The target was the iron dependent repressor DNA binding domain protein from Eubacteriales.

Target sequence: MIEKKEIYESGEDYLEAILMLSQTLDRVRAIDIVHKLGYSKPSVSIAMKNLKAKGFVEVIRNTITLTPKGLEIAEKMYERHKWVSEFFKTLGVPEDIATSDACKLEHHFSDETFNTLKKYFSNTEKLKNYIDSY

Starting nanobody, numbered sequentially along the chain: EVQLVESGGGVVQPGGSLRLSCAASGFTISRHVMYWYRQAAGIERELIASINPDGDPTYADSVKGRFTISRDNSENTMYLQMNSLRAEDTGLYYCVKLRTPKDPPSPSPLVWGQGTLVTVSS

In silico complex, binder last:
């Protein structure tokens, strides 16, 4: 059964971006999100207000922090992004294309489908056989 | 080498208190977002608290008002004060660090400790 999403693709992009920025920055501010995603300052401001209202982020002294609810989504998207991107690269897809396509796909898997995909293709012998066939 | 070593778990009665510690080495705890996760048997891991480099905490609704995350930068140690414990708080509690570029690459954005067991039983 497909679960209804509490948050849409654009919100998921914001939460993942905040997580990724937090990996290199002590403080994540709206301007950092603007630079990373290329969206306008007003769009980012509106999105942060909406995500805060829904309990996905906190904003304290202009610093944006993921709540536990927000991190759950960001972590899921981050894992999907990394796994799919590496999977495509292993199949021979050029890095920039693999990464771009992973960004597009990560929002559109059910948990069941993604976890099944990971399970099937995490078998080293199966993955190696794919690579060796090229 | 990054290490996260949890301690302070044990058996406690409902309504009781425990204080968990996470001794960190190989990095400066105050420069990273740090987390406490827990996992009950057969259940997905749950993020219950975070603390950012500025010292600002966040909490899951399930623990808000009962648990307090803190850290002692001079000891490079993070804490979780757990009050008013309930049977549903039983589980393995993990200290977790946000992965940075200095950490080994991984699909997971998180670096995990081994965990410390908390049992709340009457």
């Amino acid at each position: 059964m497909i679960e209804k999403k509490e948050i849409y693709e654009s919100g998921e992009d914001y939460l993942e971006a905040i997580l990724m920025l937090s990996q290199t920055l002590d403080r994540v501010r709206a301007i950092d999100i603007v630079h990373k995603l290329g969206y306008s300052k007003p769009s980012v401001s509106i999105a942060m207000k909406n995500l805060k209202a829904k309990g996905f982020v906190e904003v304290i002294r202009n610093t944006i922090t993921l709540t536990p609810k927000g991190l759950e989504i960001a972590e899921k998207m981050y894992e999907r992004h990394k796994w799919v991107s590496e999977f495509f690269k292993t199949l021979g897809v050029p890095e920039d294309i693999a990464t771009s396509d992973a960004c597009k796909l990560e929002h559109h898997f059910s948990d069941e489908t993604f976890n099944t995909l990971k399970k099937y293709f995490s078998n080293t012998e199966k993955l190696k056989n794919y690579i060796d066939s090229y | 080498e990054v290490q996260l070593v949890e301690s302070g778990g044990g058996v406690v009665q409902p309504g009781g208190s425990l204080r968990l510690s996470c001794a960190a080495s190989g990095f400066t705890i105050s420069r990273h977002v740090m987390y406490w996760y827990r996992q009950a048997a057969g259940i997905e891991r749950e993020l219950i608290a975070s603390i950012n480099p500025d010292g600002d905490p966040t909490y899951a609704d399930s623990v808000k008002g009962r648990f307090t995350i803190s850290r002692d930068n001079s000891e490079n140690t993070m804490y979780l004060q757990m009050n008013s414990l309930r049977a549903e708080d039983t589980g393995l509690y993990y200290c977790v660090k946000l992965r940075t570029p200095k950490d080994p690459p991984s699909p997971s954005p998180l670096v995990w400790g081994q965990g410390t067991l908390v049992t709340v039983s009457s």

All structures and outcomes were computed by modelling, and none was confirmed by experiment.

## Mutant 1: Pro101Asn

The starting nanobody was the first parent, and its CDR3 residue Pro101 rested against target Thr24. Pro101Asn was predicted to diminish binding severely. The mutant could not be placed reliably on the target, possibly because the loop depended on the rigidity of proline.

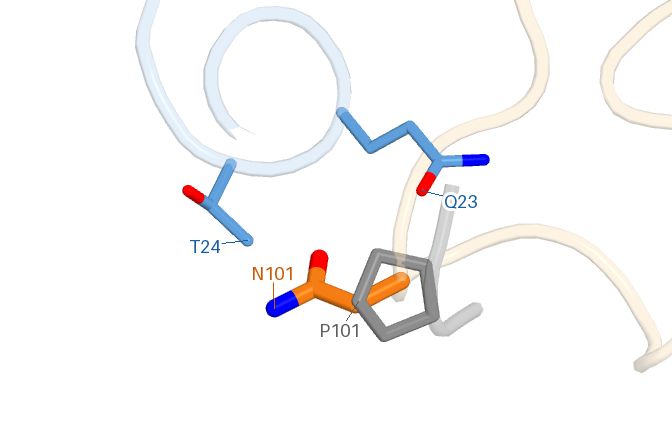
Pro101Asn near target Gln23 and Thr24, with the old side chain in gray, the new one in orange and target residues in blue. Here and below, any dashes link polar atoms that lie close in one sampled model; the text goes by what most predictions agree on, which may be fewer bonds.

## Mutant 2: Tyr35Asn

In CDR1, Tyr35Asn replaced an aromatic residue that lay against target Leu71. This edit was also predicted to diminish binding greatly. No dependable complex emerged, and the short, polar asparagine was probably unable to cover the leucine as the ring had.

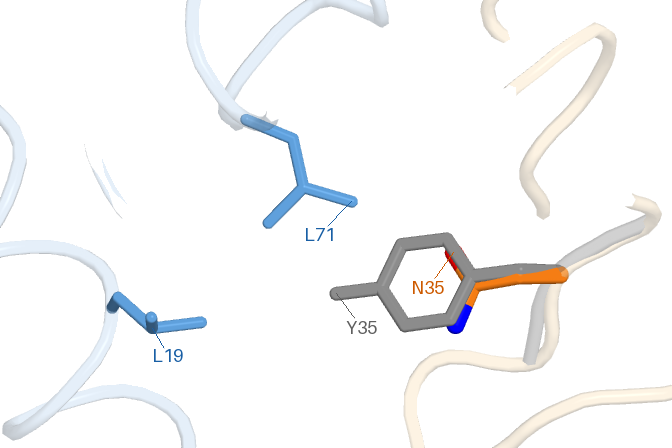
Tyr35Asn laid onto the parent's pose, with target Leu19 and Leu71.

## Mutant 3: Arg99Tyr

Arg99Tyr altered a CDR3 residue joined to target Gln23 by a backbone hydrogen bond. Predicted binding was sharply diminished, and the parent was kept. The mutant's placement was uncertain, perhaps because a bulky, rigid ring fitted poorly in this part of the loop.

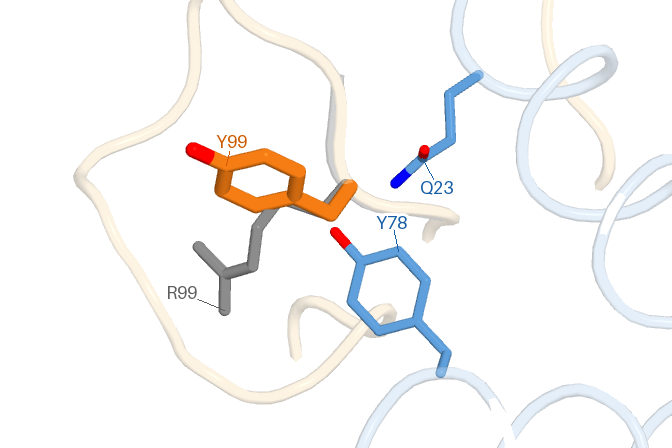
Arg99Tyr with target Gln23 and Tyr78.

## Mutant 4: Asp56Thr

Asp56 in CDR2 touched target Ile60 and formed a salt bridge with target Arg61. Asp56Thr, which removed its charge, was predicted to boost binding, and the mutant became the parent.

Thr56 itself made no consistent contact, but the nanobody shifted on the target. Binder Val33 met target Thr65, binder Tyr35 hydrogen-bonded to the backbone of target Leu66, and binder Leu47 gained a backbone hydrogen bond with target Glu72. In exchange, binder Pro53 left target Asp26, and binder Asp54 lost its packing and salt bridge with target Arg27. The benefit probably came from this repositioning along the target's strand and adjoining helix.

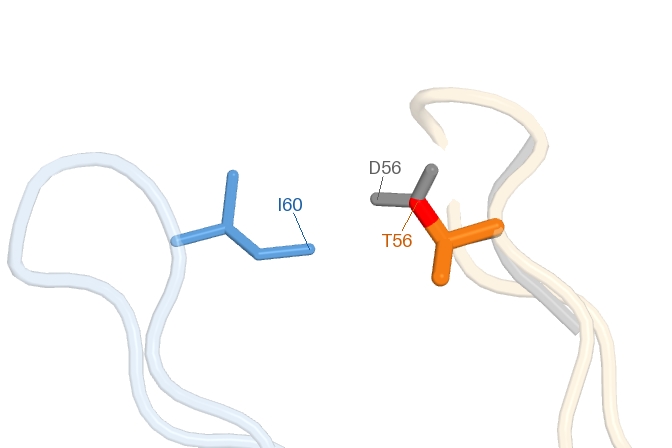
Asp56Thr near target Ile60, with the earlier binder laid onto the new pose.

## Mutant 5: Leu98Ile

In the shifted pose, CDR3 residue Leu98 contacted target Leu19 and Leu71. Leu98Ile moved the side chain's branch point closer to the backbone. It was predicted to boost binding and was carried forward.

Ile98 sat against Leu19, Ser22 and Gln23 on one target helix. Binder Asn52 and Thr56 gained packing against target Thr65 and Ile60, respectively, while binder Pro101 lost contact with target Gln23 and Thr24. Since both isomers are hydrophobic, shape was the likely explanation.

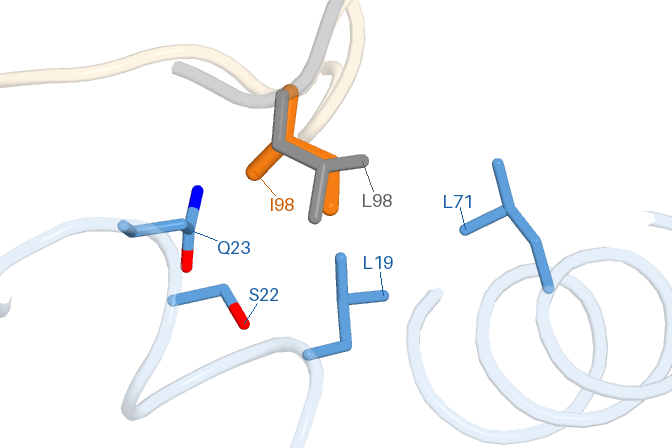
Leu98Ile among target Leu19, Ser22, Gln23 and Leu71.

## Mutant 6: Arg99Ile

By this stage, binder Arg99 only grazed target Gln23. Arg99Ile, which introduced a shorter, nonpolar side chain, left predicted binding essentially unchanged and was not adopted. Isoleucine packed against the same glutamine, suggesting that the positive charge was dispensable.

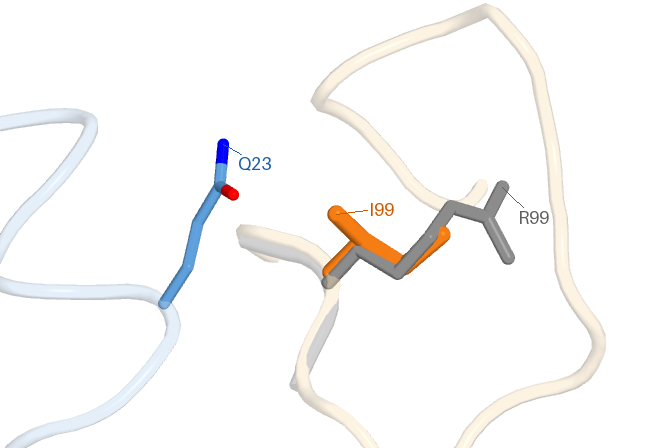
Arg99Ile beside target Gln23.

## Mutant 7: Leu110Arg

Leu110 in CDR3 lay across target Leu71 and Glu75, and Leu110Arg placed a positive charge there. The edit was predicted to diminish binding drastically. No reliable pose was found. Although arginine can pair with glutamate, losing nonpolar cover over the target's leucine may have mattered more.

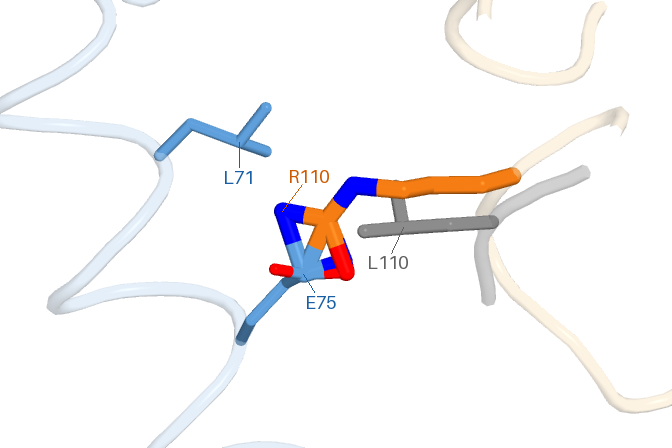
Leu110Arg with target Leu71 and Glu75.

## Mutant 8: Leu110His

Leu110His exchanged the same leucine, with its contacts to target Leu71 and Glu75, for a compact, polar ring. Modelled binding was again greatly diminished, so leucine stayed. This complex was also poorly defined, and the two mutants together suggested a need for an aliphatic side chain against this helix.

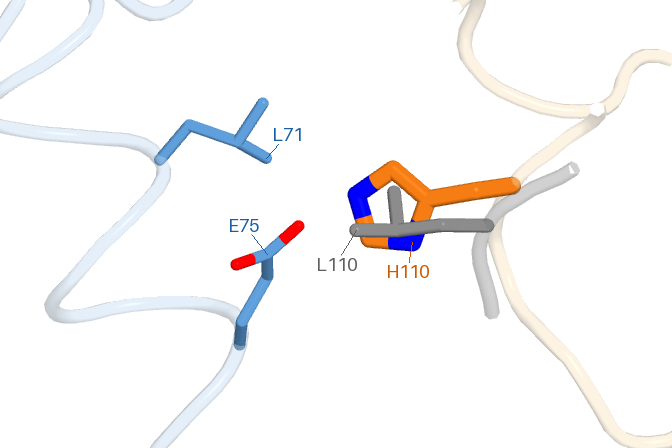
Leu110His with target Leu71 and Glu75.

## Mutant 9: Asp54Arg

Asp54Arg reversed the charge of a CDR2 residue that touched target Ile60. The reversal was predicted to diminish binding and was set aside.

Arg54 kept that contact but lay close to the positively charged target Arg61, making repulsion a plausible cause. Binder Asn52 traded its contacts with target Thr65 for a hydrogen bond to target Glu58, and binder Leu47 lost its backbone bond with target Glu72. New packing of binder Tyr37 and Ile98 against target Leu71 apparently did not compensate.

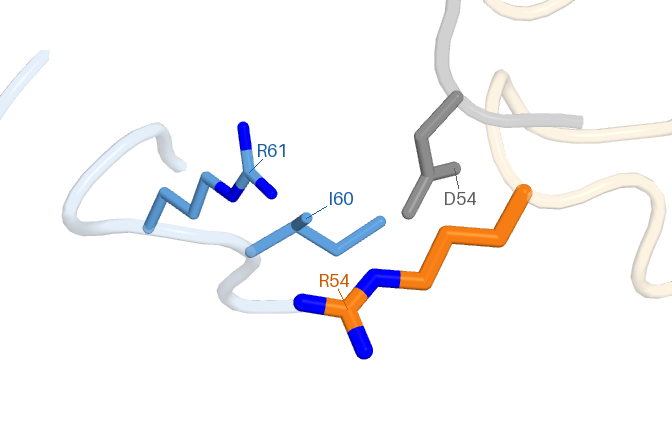
Asp54Arg near target Ile60 and Arg61.

## Mutant 10: Thr56Tyr

Thr56Tyr enlarged another CDR2 side chain resting on target Ile60. The predicted effect on binding was negligible, and threonine was retained. Tyr56 reached target Glu58 as well as Ile60, and binder Asp54 left that isoleucine for a salt bridge with target Arg61. Binder Asn52, however, lost its hydrogen bond and packing with target Thr65, so gains and losses may have cancelled.

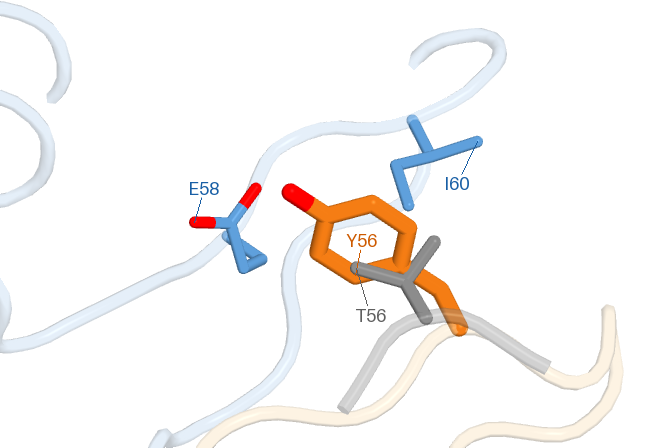
Thr56Tyr beside target Glu58 and Ile60.

## Mutant 11: Arg99Gly

Arg99Gly removed the side chain from the CDR3 position that brushed target Gln23. It was predicted to diminish binding substantially and was discarded. Glycine kept the same marginal contact, so the contacts did not explain the loss. Given that isoleucine had been tolerated, glycine may have made the loop too flexible next to binder Ile98.

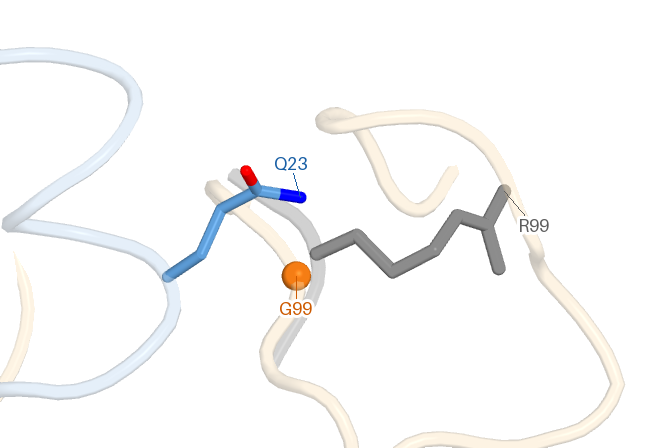
Arg99Gly beside target Gln23.

## Mutant 12: Ile29Leu

Ile29 in CDR1 had no persistent contact with the target. With Ile29Leu, binding was predicted to stay much the same, and the parent stood. Leucine likewise found no steady partner, as might be expected of a conservative exchange outside the interface.

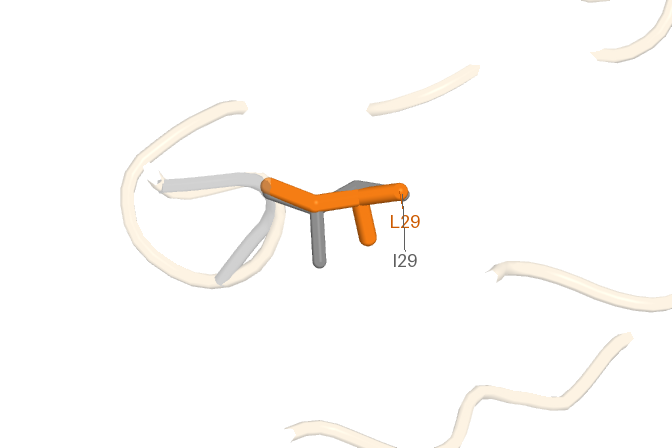
Ile29Leu, with no target residue near enough to be drawn.

## Mutant 13: Pro109Met

Pro109 in CDR3 nestled against target Leu19 and Tyr78, and Pro109Met substituted a long, flexible side chain. The edit diminished predicted binding and was not kept. Methionine retained both contacts and added target Met20 and Gln23. Its wider reach may have been outweighed by the cost of fitting and ordering a longer chain.

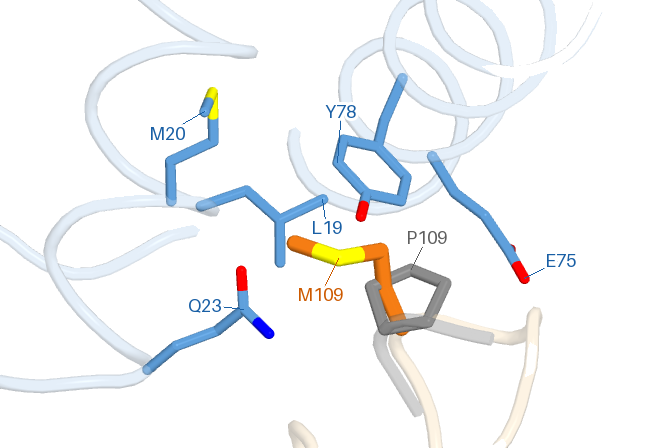
Pro109Met among target Leu19, Met20, Gln23, Glu75 and Tyr78.

## Mutant 14: Ser50Asn

Ser50Asn put an amide at a CDR2 position in contact with target Pro68. No appreciable change in binding was predicted, and serine remained. Asn50 kept the contact and hydrogen-bonded to the backbone of target Leu66, while binder Asn52 moved its packing from target Thr65 to Ile60. The new bond may only have repaid the cost of stripping water from the amide.

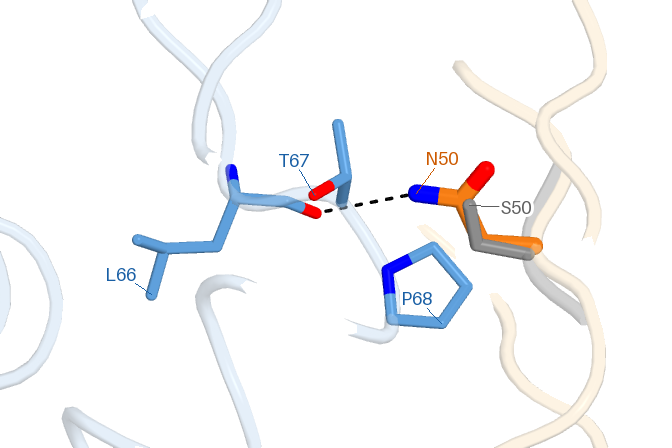
Ser50Asn with target Leu66, Thr67 and Pro68.

## Mutant 15: Pro109Asn

Pro109Asn placed a polar residue where proline met target Leu19 and Tyr78. Binding was predicted to diminish steeply, leaving the parent in place. No trustworthy arrangement of the complex was obtained, and an amide was probably ill suited to this largely nonpolar patch.

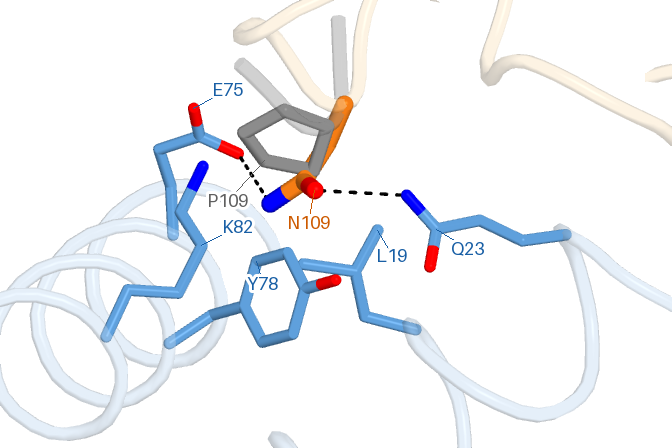
Pro109Asn with target Leu19, Gln23, Glu75, Tyr78 and Lys82.

## Mutant 16: Pro109Ala

Pro109Ala trimmed the ring that touched target Leu19 and Tyr78 to a methyl group. It was predicted to be roughly neutral for binding and was not carried forward. Alanine preserved both contacts. Taken with methionine and asparagine, this suggested that small size and nonpolar character mattered more than the ring itself.

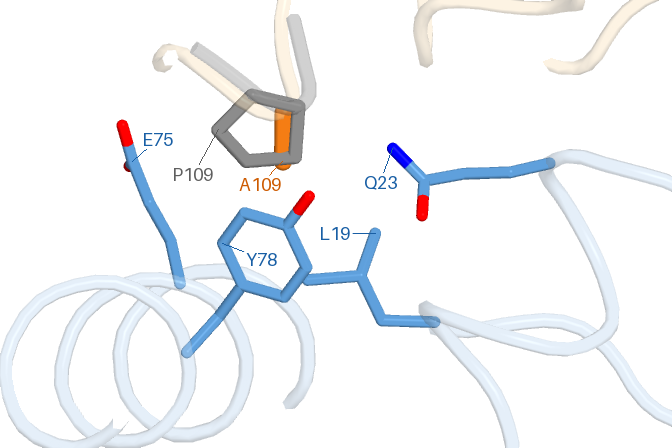
Pro109Ala with target Leu19, Gln23, Glu75 and Tyr78.

## Mutant 17: Thr58His

The binder's Thr58, in CDR2, lay against target Thr67 and Pro68. Thr58His was predicted to boost binding and was adopted. Histidine kept both contacts and added packing and a hydrogen bond with the target's Glu58, although binder Asn52 lost its packing against target Thr65. The imidazole probably helped by reaching the acidic side chain while still covering the original patch.

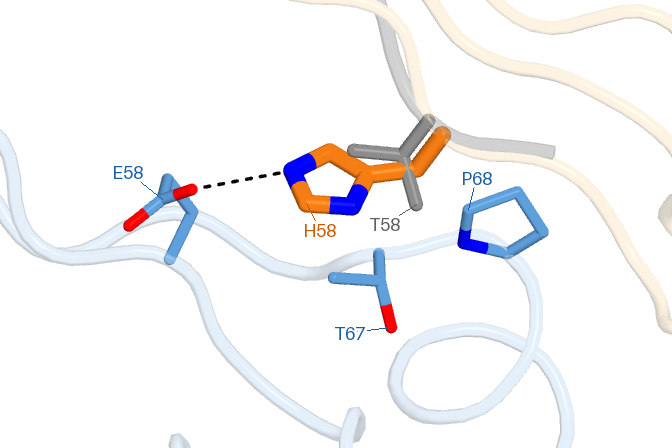
Binder edit Thr58His with target Glu58, Thr67 and Pro68.

## The final design and the target's preferences

The best design combined Asp56Thr, Leu98Ile and Thr58His. Together these edits were predicted to boost binding greatly over the starting nanobody, and the interface was modelled with confidence.

Final sequence: EVQLVESGGGVVQPGGSLRLSCAASGFTISRHVMYWYRQAAGIERELIASINPDGTPHYADSVKGRFTISRDNSENTMYLQMNSLRAEDTGLYYCVKIRTPKDPPSPSPLVWGQGTLVTVSS

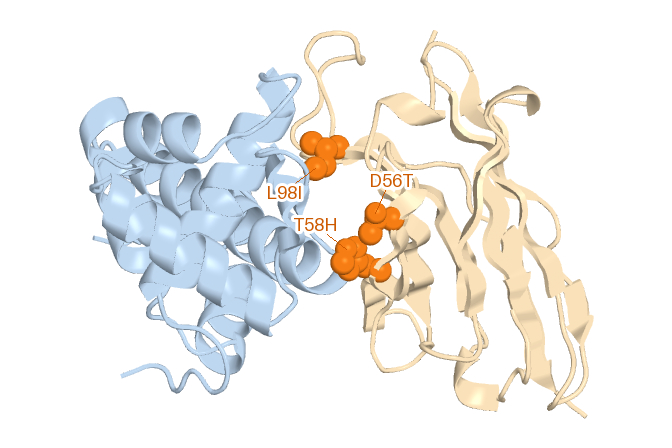
The whole final complex, with the target in pale blue, the binder in pale orange and side chains that differ from the start as orange spheres.

The predictions favored nonpolar cover over the target's helices. Binder Tyr35 and Leu47 covered target Pro68 and Leu71, with binder Leu110 against target Leu71 and Glu75. Near target Leu19, isoleucine was preferred to leucine at binder position 98, and position 109 suited a small, nonpolar proline or alanine.

Polar contacts surrounded this core. Target Glu75 formed a hydrogen bond with framework Tyr37 and a salt bridge with framework Arg45, though neither binder residue was varied. Along the target's strands, binder Tyr35, Asn52 and His58 hydrogen-bonded to the Leu66 backbone, Thr65 and Glu58, respectively. Binder position 56 fared best with uncharged threonine or tyrosine.

The predictions argued against asparagine at binder positions 35 and 109, methionine at 109, polar or charged residues at 110, and a positive charge at 54 near target Arg61. Position 99 accepted arginine or isoleucine but not glycine. Tyrosine at 99 and asparagine at 101 were also disfavored, although both were tested only in the starting design. Added contacts alone did not reliably boost predicted binding, which appeared to depend more on matching side-chain size and polarity to the local surface.